Scientist: What surface does the binder cover on this target, a protein called Repressor?

Colleague: A mostly helical face and its neighbouring loops, where charged side chains lie among hydrophobic ones. The structures and binding outcomes are all computational estimates, and none has been measured.

Scientist: Here is the target: MCYDYSKLAGRIVEKFGTQYNFAIAMGLSERTISLKMNGKVSWKDTEITKACKLLDLETNFIHLYFFKEKVHVCEQR

And the starting antibody Fv, numbered sequentially along each chain: VH: EVQLQQSGAELVKPGASVKLSCTASGFTFTYGFMHWVKQRPEQGLEWIGRIDPLTGNTKYDPKFQGKATITADTSSNAAYLQLSSLTSEDTAVYFCARMSGYLEYWGQGTLVTVSS VL: DIVLTQSPASLAVSLGQRATISCRASESLSIIPFDDLHWYQQKPGQPPKLLIYRASNLASGIPTRFSGSGSRTDFTLTINPVEADDVATYYCQQSLGPPRAFGGGTKLEIK

This is the structural model for those sequences.
Amino acid sequence: MCYDYSKLAGRIVEKFGTQYNFAIAMGLSERTISLKMNGKVSWKDTEITKACKLLDLETNFIHLYFFKEKVHVCEQR
Amino acid sequence: EVQLQQSGAELVKPGASVKLSCTASGFTFTYGFMHWVKQRPEQGLEWIGRIDPLTGNTKYDPKFQGKATITADTSSNAAYLQLSSLTSEDTAVYFCARMSGYLEYWGQGTLVTVSS
Amino acid sequence: DIVLTQSPASLAVSLGQRATISCRASESLSIIPFDDLHWYQQKPGQPPKLLIYRASNLASGIPTRFSGSGSRTDFTLTINPVEADDVATYYCQQSLGPPRAFGGGTKLEIK
């Protein structure tokens, strides 16, 4: 799964300063958040819901933060 | 060196409209919300609403529905507040702010005076 | 909508004494482990300045004589010791839901 989390990462820094502080708010380890942000571990639906509440994101726009597909240069989608 | 620079003071007649600007620099404009806050002379702070510059999505306090319109322009890194059908109750200082819980920046405020 | 009630509306405190300002919310402001209640200081002719975020966290550059406490619906800003530079109006603000709300303000004076 190849998602672009740049907007999510920016929102996290704006509200929490660091991924560590966001991880505390999520009830997850910093390593787990890092793995999710790097696309190594998927987001659970309950985690996305909690993140939206913490980051004040509207549910009809979650696709811009969690499901924005990267375009791989070699695939040229 | 974050700055929120607001447009200059406005003197306007009742019934007119005014559009205030707030230009951001020193941070990524689309990563957070831009808020507008009203303060009448020697009175408290009233939250008007906010916009997400990334999506254009807005939220307003119900008492400003129909009075205020918030927009943003990502090419100029600016947020705008338009106030319509001005009355003397709209005479106030209007602040733009980046209220993100961790990052907090406020503009200098714009005085709007509605004079008959 | 969430209503914030600040008390007192004004407060006169001697230099070096403790000032205590209360903010009560009509609904719980908790998103565990945080409370979305913030404190601002405003001096005449200036924009508000953030003092305390999320109930108890001191904002950057704010002296440690400012502190926040409380949870859920009841919150307190404490200034100890009060200095002359603290003459200002203080506001609580909730950011849990739209619309955001400010308290009515507390004007601090030195007697």
């Amino acid at each position: 799964m190849c998602y672009d989390y740049s907007k999510l990462a920016g929102r996290i820094v704006e509200k929490f300063g660091t991924q560590y502080n966001f991880a505390i708010a999520m009830g997850l380890s910093e390593r787990t958040i890092s793995l999710k942000m790097n696309g190594k571990v998927s987001w659970k639906d309950t985690e996305i819901t909690k993140a939206c509440k913490l980051l004040d994101l509207e549910t009809n726009f979650i696709h811009l933060y969690f499901f924005k597909e990267k375009v791989h240069v070699c695939e040229q989608r | 060196e974050v700055q929120l620079q607001q447009s200059g003071a406005e003197l306007v007649k009742p019934g007119a409209s005014v559009k205030l600007s707030c230009t951001a620099s020193g941070f990524t404009f689309t990563y957070g919300f831009m808020h507008w806050v009203k303060q009448r002379p020697e009175q408290g702070l009233e939250w008007i609403g906010r916009i997400d510059p990334l999506t254009g999505n807005t939220k307003y306090d119900p008492k400003f529905q129909g009075k205020a319109t918030i927009t943003a322009d990502t090419s100029s890194n600016a947020a705008y507040l338009q106030l319509s059908s001005l009355t003397s109750e709209d005479t106030a200082v209007y602040f733009c702010a980046r209220m993100s819980g961790y990052l907090e920046y406020w503009g200098q405020g714009t005085l709007v005076t509605v004079s008959s | 909508d969430i209503v914030l009630t600040q008390s007192p509306a004004s407060l006169a405190v001697s230099l070096g004494q403790r000032a205590t300002i209360s903010c009560r919310a009509s609904e719980s402001l908790s998103i565990i482990p945080f409370d979305d209640l913030h404190w601002y200081q405003q001096k005449p002719g200036q924009p508000p300045k953030l003092l305390i975020y999320r109930a108890s966290n001191l904002a950057s550059g704010i002296p440690t004589r400012f502190s926040g406490s409380g949870s859920r619906t009841d919150f307190t800003l404490t200034i100890n010791p009060v200095e002359a530079d603290d003459v200002a109006t203080y506001y609580c603000q909730q950011s849990l839901g739209p619309p955001r709300a400010f308290g009515g303000g507390t004007k601090l004076e030195i007697k």

The first variant changes VH Y to S at position 31, VH S to G at 100, and VL P to S at 98. How does it fare?

Colleague: It is a far poorer predicted binder than the start. VH Y31, in CDR-H1, originally rests against target K7, G10 and E14, and VH S100 hydrogen-bonds to E14, while VL P98 has no steady contact. The variant has no reliable pose, so lost support along that helix is only a possible cause.

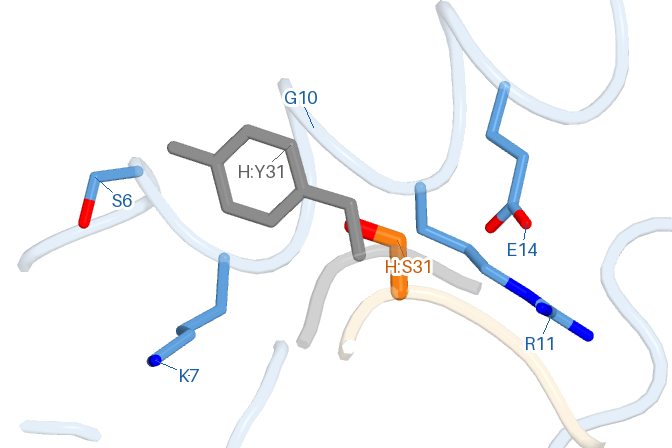
VH Y to S at 31 near target K7, G10 and E14, with the old side chain gray, the new one orange and target residues blue. Each close-up shows one of several predicted models, with close polar atoms joined by dashes; only those that persist from model to model count as bonds in the text.

Scientist: Next, from the start again: VH N to G at 57, VH S to N at 100, and VL R to Y at 100?

Colleague: This is a much better predicted binder and becomes the best design so far. VL Y100, in CDR-L3, hydrogen-bonds to target D56, where arginine had no steady partner. VH G57 gives up contact with F61, and VH N100 lies against E14 without serine's hydrogen bond. VH R50 and K59 also engage D56, so the gain may come from polar bonds gathering around that loop.

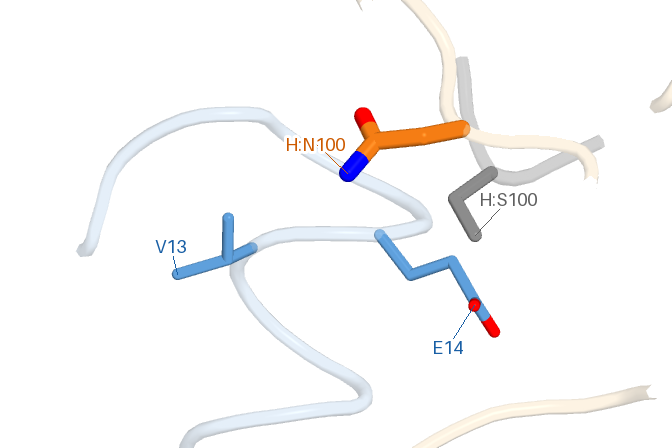
VH S to N at 100 near target V13 and E14, with the old binder overlaid on the new pose.

Scientist: On that design, what about VH F to Y at 33, VH R to Y at 98, and VL R to V at 54?

Colleague: The result is a far poorer predicted binder, with no trustworthy pose. Beforehand, VH F33 sits against target R11, D56 and L57, VH R98 forms a salt bridge with E14, and VL R54 contacts K15 and F16. Tyrosine cannot replace that charge pairing, which may contribute.

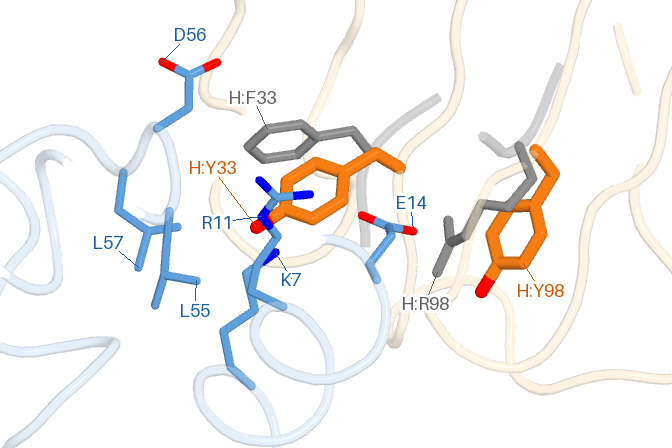
VH F to Y at 33 and R to Y at 98, overlaid on the earlier pose near target R11, E14 and D56.

Scientist: And three VH mutations, T to D at 30, K to N at 59, and N to V at 100?

Colleague: They make a much poorer predicted binder. D30 trades a backbone hydrogen bond to target K7 for a salt bridge, but N59 loses lysine's salt bridge to D56, and V100 only grazes E14. VH R50 also lets go of E58, suggesting that the acidic loop needs its positive partners.

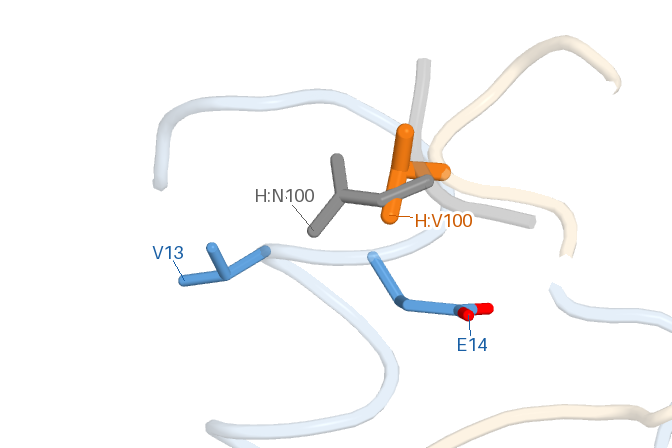
VH N to V at 100 beside target V13 and E14.

Scientist: Suppose we change VH L to G at 54, VH G to L at 57, and VL P to S at 33?

Colleague: Against the best design so far, that is a far poorer predicted binder. VH L57 now reaches target E58 and F61, but VH G54 loses leucine's packing on K7 and Y65, and VL S33 loses proline's on N21 and I24. Those losses at opposite ends of the site plausibly outweigh the addition.

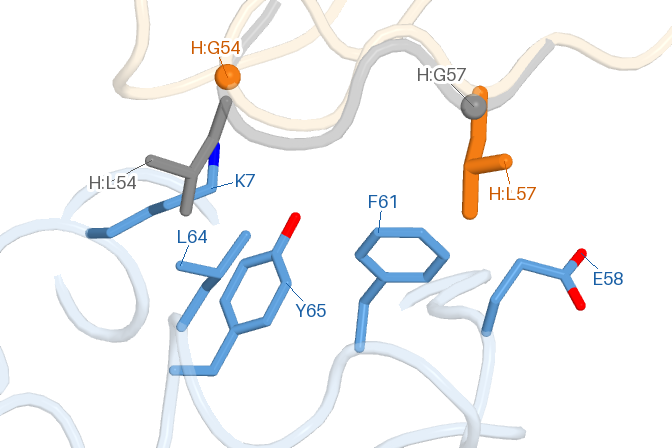
VH L to G at 54 and G to L at 57 near target K7, F61 and Y65.

Scientist: What happens with VH L to A at 54, T to S at 55, and N to G at 100?

Colleague: A poorer predicted binder emerges. In CDR-H2, A54 keeps target K7 but loses Y65, and S55 keeps F61 but loses L64 and Y65. G100 merely brushes E14, and VH K59 loses its bridge to D56. The shorter CDR-H2 side chains may cover the hydrophobic patch too thinly.

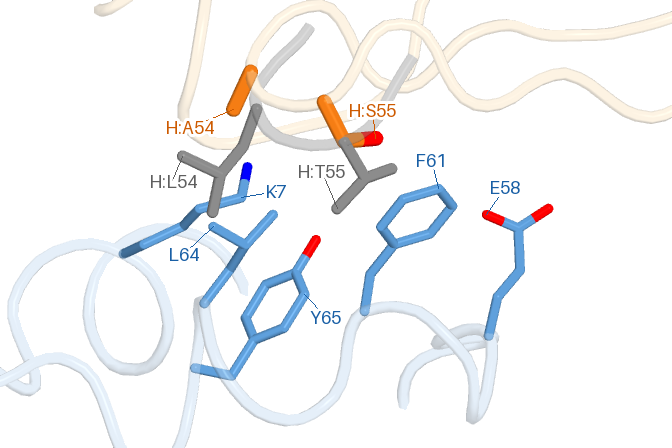
VH T to S at 55 and L to A at 54 beside target F61, L64 and Y65.

Scientist: How about VH Y to D at 31 with D to F at 52?

Colleague: That pair gives a far poorer predicted binder, whose placement is uncertain. Y31 had covered target S6, K7 and G10, while D52 paired with K7 and hydrogen-bonded to Y65. Phenylalanine would remove a like-charge encounter with E58, but can make neither polar bond.

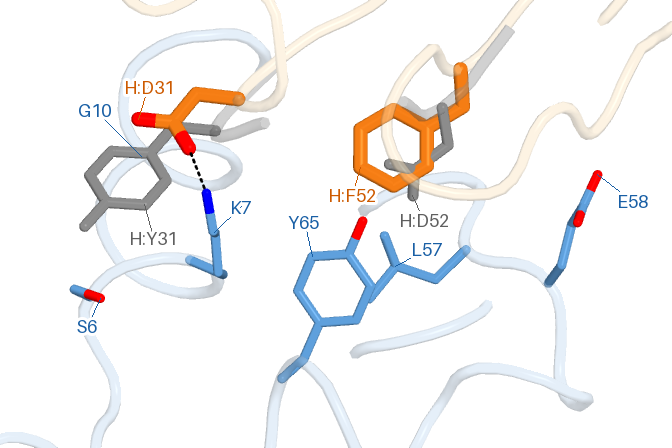
VH Y to D at 31 and D to F at 52 near target S6, K7, E58 and Y65.

Scientist: In VL, what do I to L at 31, I to V at 32, and D to A at 36 do?

Colleague: These CDR-L1 mutations yield a better predicted binder, the new best design so far. L31 keeps target F16 but loses L54, V32 skims the surface as isoleucine did, and A36 gives up a salt bridge to K15. VH L54 picks up target L64, but the contacts don't readily explain the improvement.

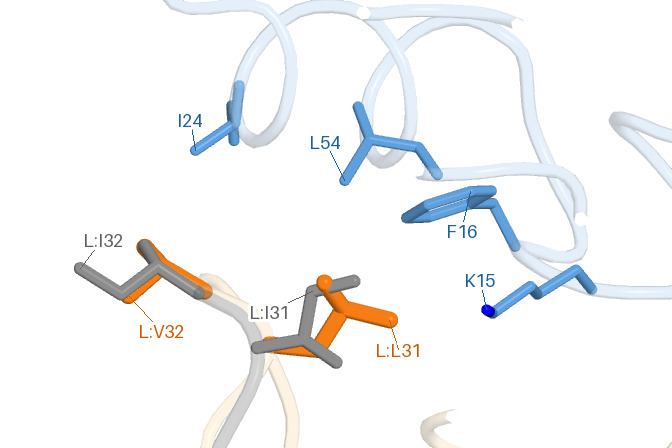
VL I to L at 31 and I to V at 32 near target F16, I24 and L54.

Scientist: Building on that, VH Y to N at 31 and F to L at 33?

Colleague: It becomes a much poorer predicted binder. N31 touches target G10 and bonds to R11 through the backbone, where tyrosine lay on S6. L33 retains only D56, losing R11, L57 and the backbone bond to E14. A broad ring probably spans the helix and loop better than leucine does.

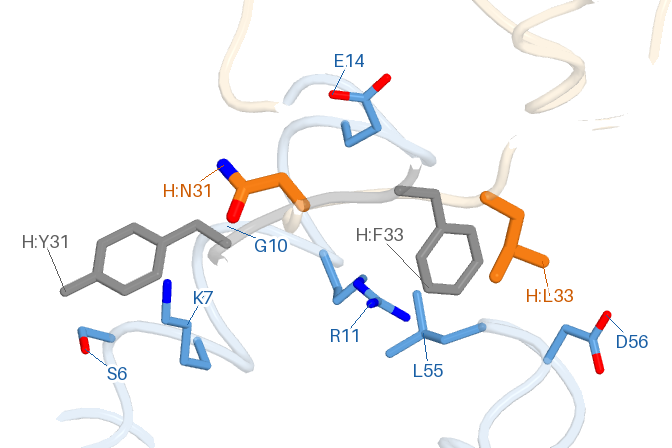
VH F to L at 33 and Y to N at 31 near target G10, R11, E14 and D56.

Scientist: What if VH K goes to Y at 59, and VL P to K at 98?

Colleague: We get a far poorer predicted binder. VL K98 adds a salt bridge to target D56, which proline simply touched, while VH Y59 loses both D56 and E58. VH F33 loosens too. Supplying the positive charge from another loop apparently does not compensate.

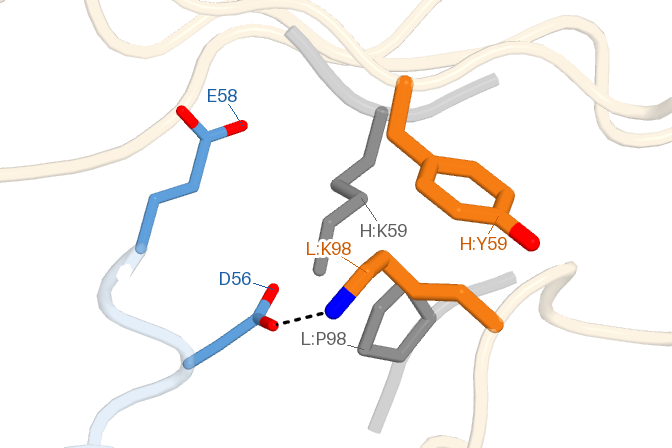
VL P to K at 98 and VH K to Y at 59 beside target D56 and E58.

Scientist: And VH Y to D at 31, VH G to K at 32, and VL S to R at 95?

Colleague: That variant is a poorer predicted binder. VH D31 swaps packing on target S6 for a salt bridge to K7, while VH D52 loses its own. VH K32 lies against E14, which glycine only brushed, and VL R95, like serine, hardly reaches K15. The new bridge may just displace an existing one.

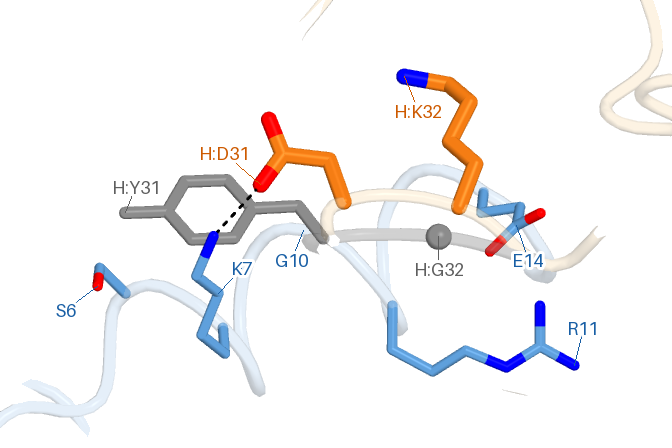
VH Y to D at 31 and G to K at 32 near target S6, K7 and E14.

Scientist: Then VH Y to G at 31, F to P at 33, and D to Y at 52?

Colleague: A far poorer predicted binder results, without a dependable pose. It removes the rings that met target S6, R11 and the D56 loop, plus the carboxylate serving K7 and Y65. Any of these losses could matter.

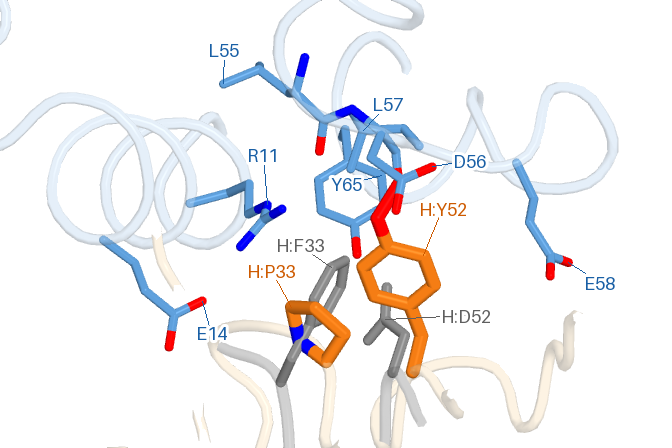
VH D to Y at 52 and F to P at 33 near target R11, D56 and Y65.

Scientist: What of VH N to G at 100 and Y to T at 102, both in CDR-H3?

Colleague: Together they make a better predicted binder, now the best design so far. G100 only skims target V13 and E14, where asparagine lay against E14, and neither residue at 102 has a steady contact. VH Y31 regains K7. Less bulk may help the loop settle, but G100 also appears in poorer variants, so it cannot take the credit alone.

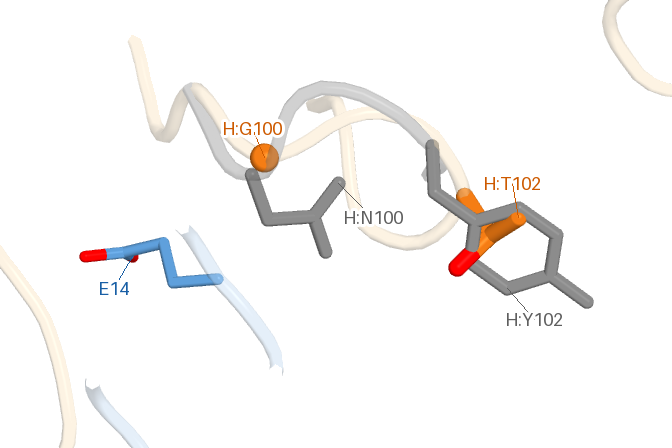
VH N to G at 100 and Y to T at 102 beside target E14.

Scientist: From there, VL V to P at 32 and R to Y at 54?

Colleague: It is a roughly equal predicted binder, so neither mutation is kept. P32 grazes target N21, I24 and A25 just as valine does. Y54 exchanges packing on F16 for packing and a backbone hydrogen bond at K15, perhaps an even trade.

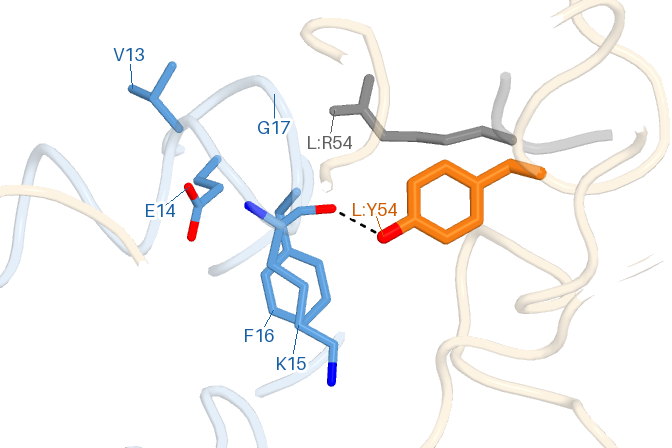
VL R to Y at 54 near target K15 and F16.

Scientist: And VH Y to S at 31, VH G to Y at 57, and VL Y to F at 100?

Colleague: This is a much poorer predicted binder, and no pose can be trusted. VH 31 loses the ring that rested on target S6 and K7, and VL 100 loses the hydroxyl suited to bonding with D56. Tyrosine at VH 57 might also crowd E58, which glycine only brushed.

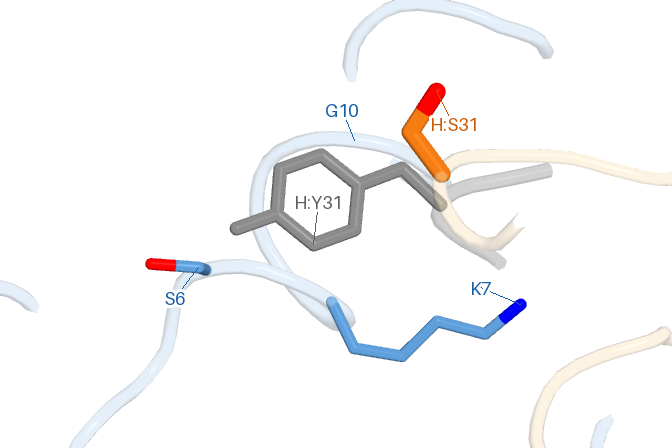
VH Y to S at 31, overlaid on the earlier pose near target S6, K7 and G10.

Scientist: Which design comes out best overall?

Colleague: The one carrying VH G57, G100 and T102 with VL L31, V32, A36 and Y100. It is a far better predicted binder than the start, with a confidently modelled interface.

Its sequence is: VH: EVQLQQSGAELVKPGASVKLSCTASGFTFTYGFMHWVKQRPEQGLEWIGRIDPLTGGTKYDPKFQGKATITADTSSNAAYLQLSSLTSEDTAVYFCARMGGTLEYWGQGTLVTVSS VL: DIVLTQSPASLAVSLGQRATISCRASESLSLVPFDALHWYQQKPGQPPKLLIYRASNLASGIPTRFSGSGSRTDFTLTINPVEADDVATYYCQQSLGPPYAFGGGTKLEIK

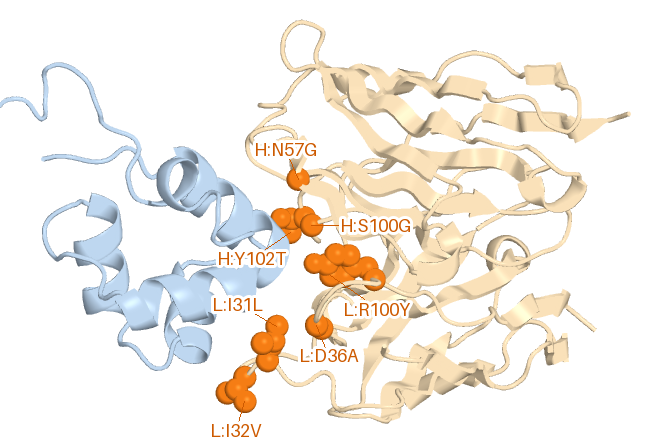
The final complex, with the target pale blue, the binder pale orange and side chains that differ from the start as orange spheres.

Scientist: So what does this target want from a binder?

Colleague: Mutations come in groups, so each position's role is an inference. The predictions favor aromatic rings at VH 31 and 33, against the target helix bearing K7 and R11. They favor positive partners for target D56 and E58 from VH R50 and K59, backed by VL Y100's hydroxyl. VH R98 supplies the charge for target E14, and VH D52 serves K7 and Y65.

They also favor VH L54 against target K7, VH T55 over F61, L64 and Y65, and nonpolar VL L31, P33 and F34 across F16, N21 and I24. Small residues are accommodated at VH 57, 100 and 102. Avoid stripping away the rings, shortening the CDR-H2 side chains at 54 and 55, or giving up an established salt bridge on the acidic loop for a new one elsewhere.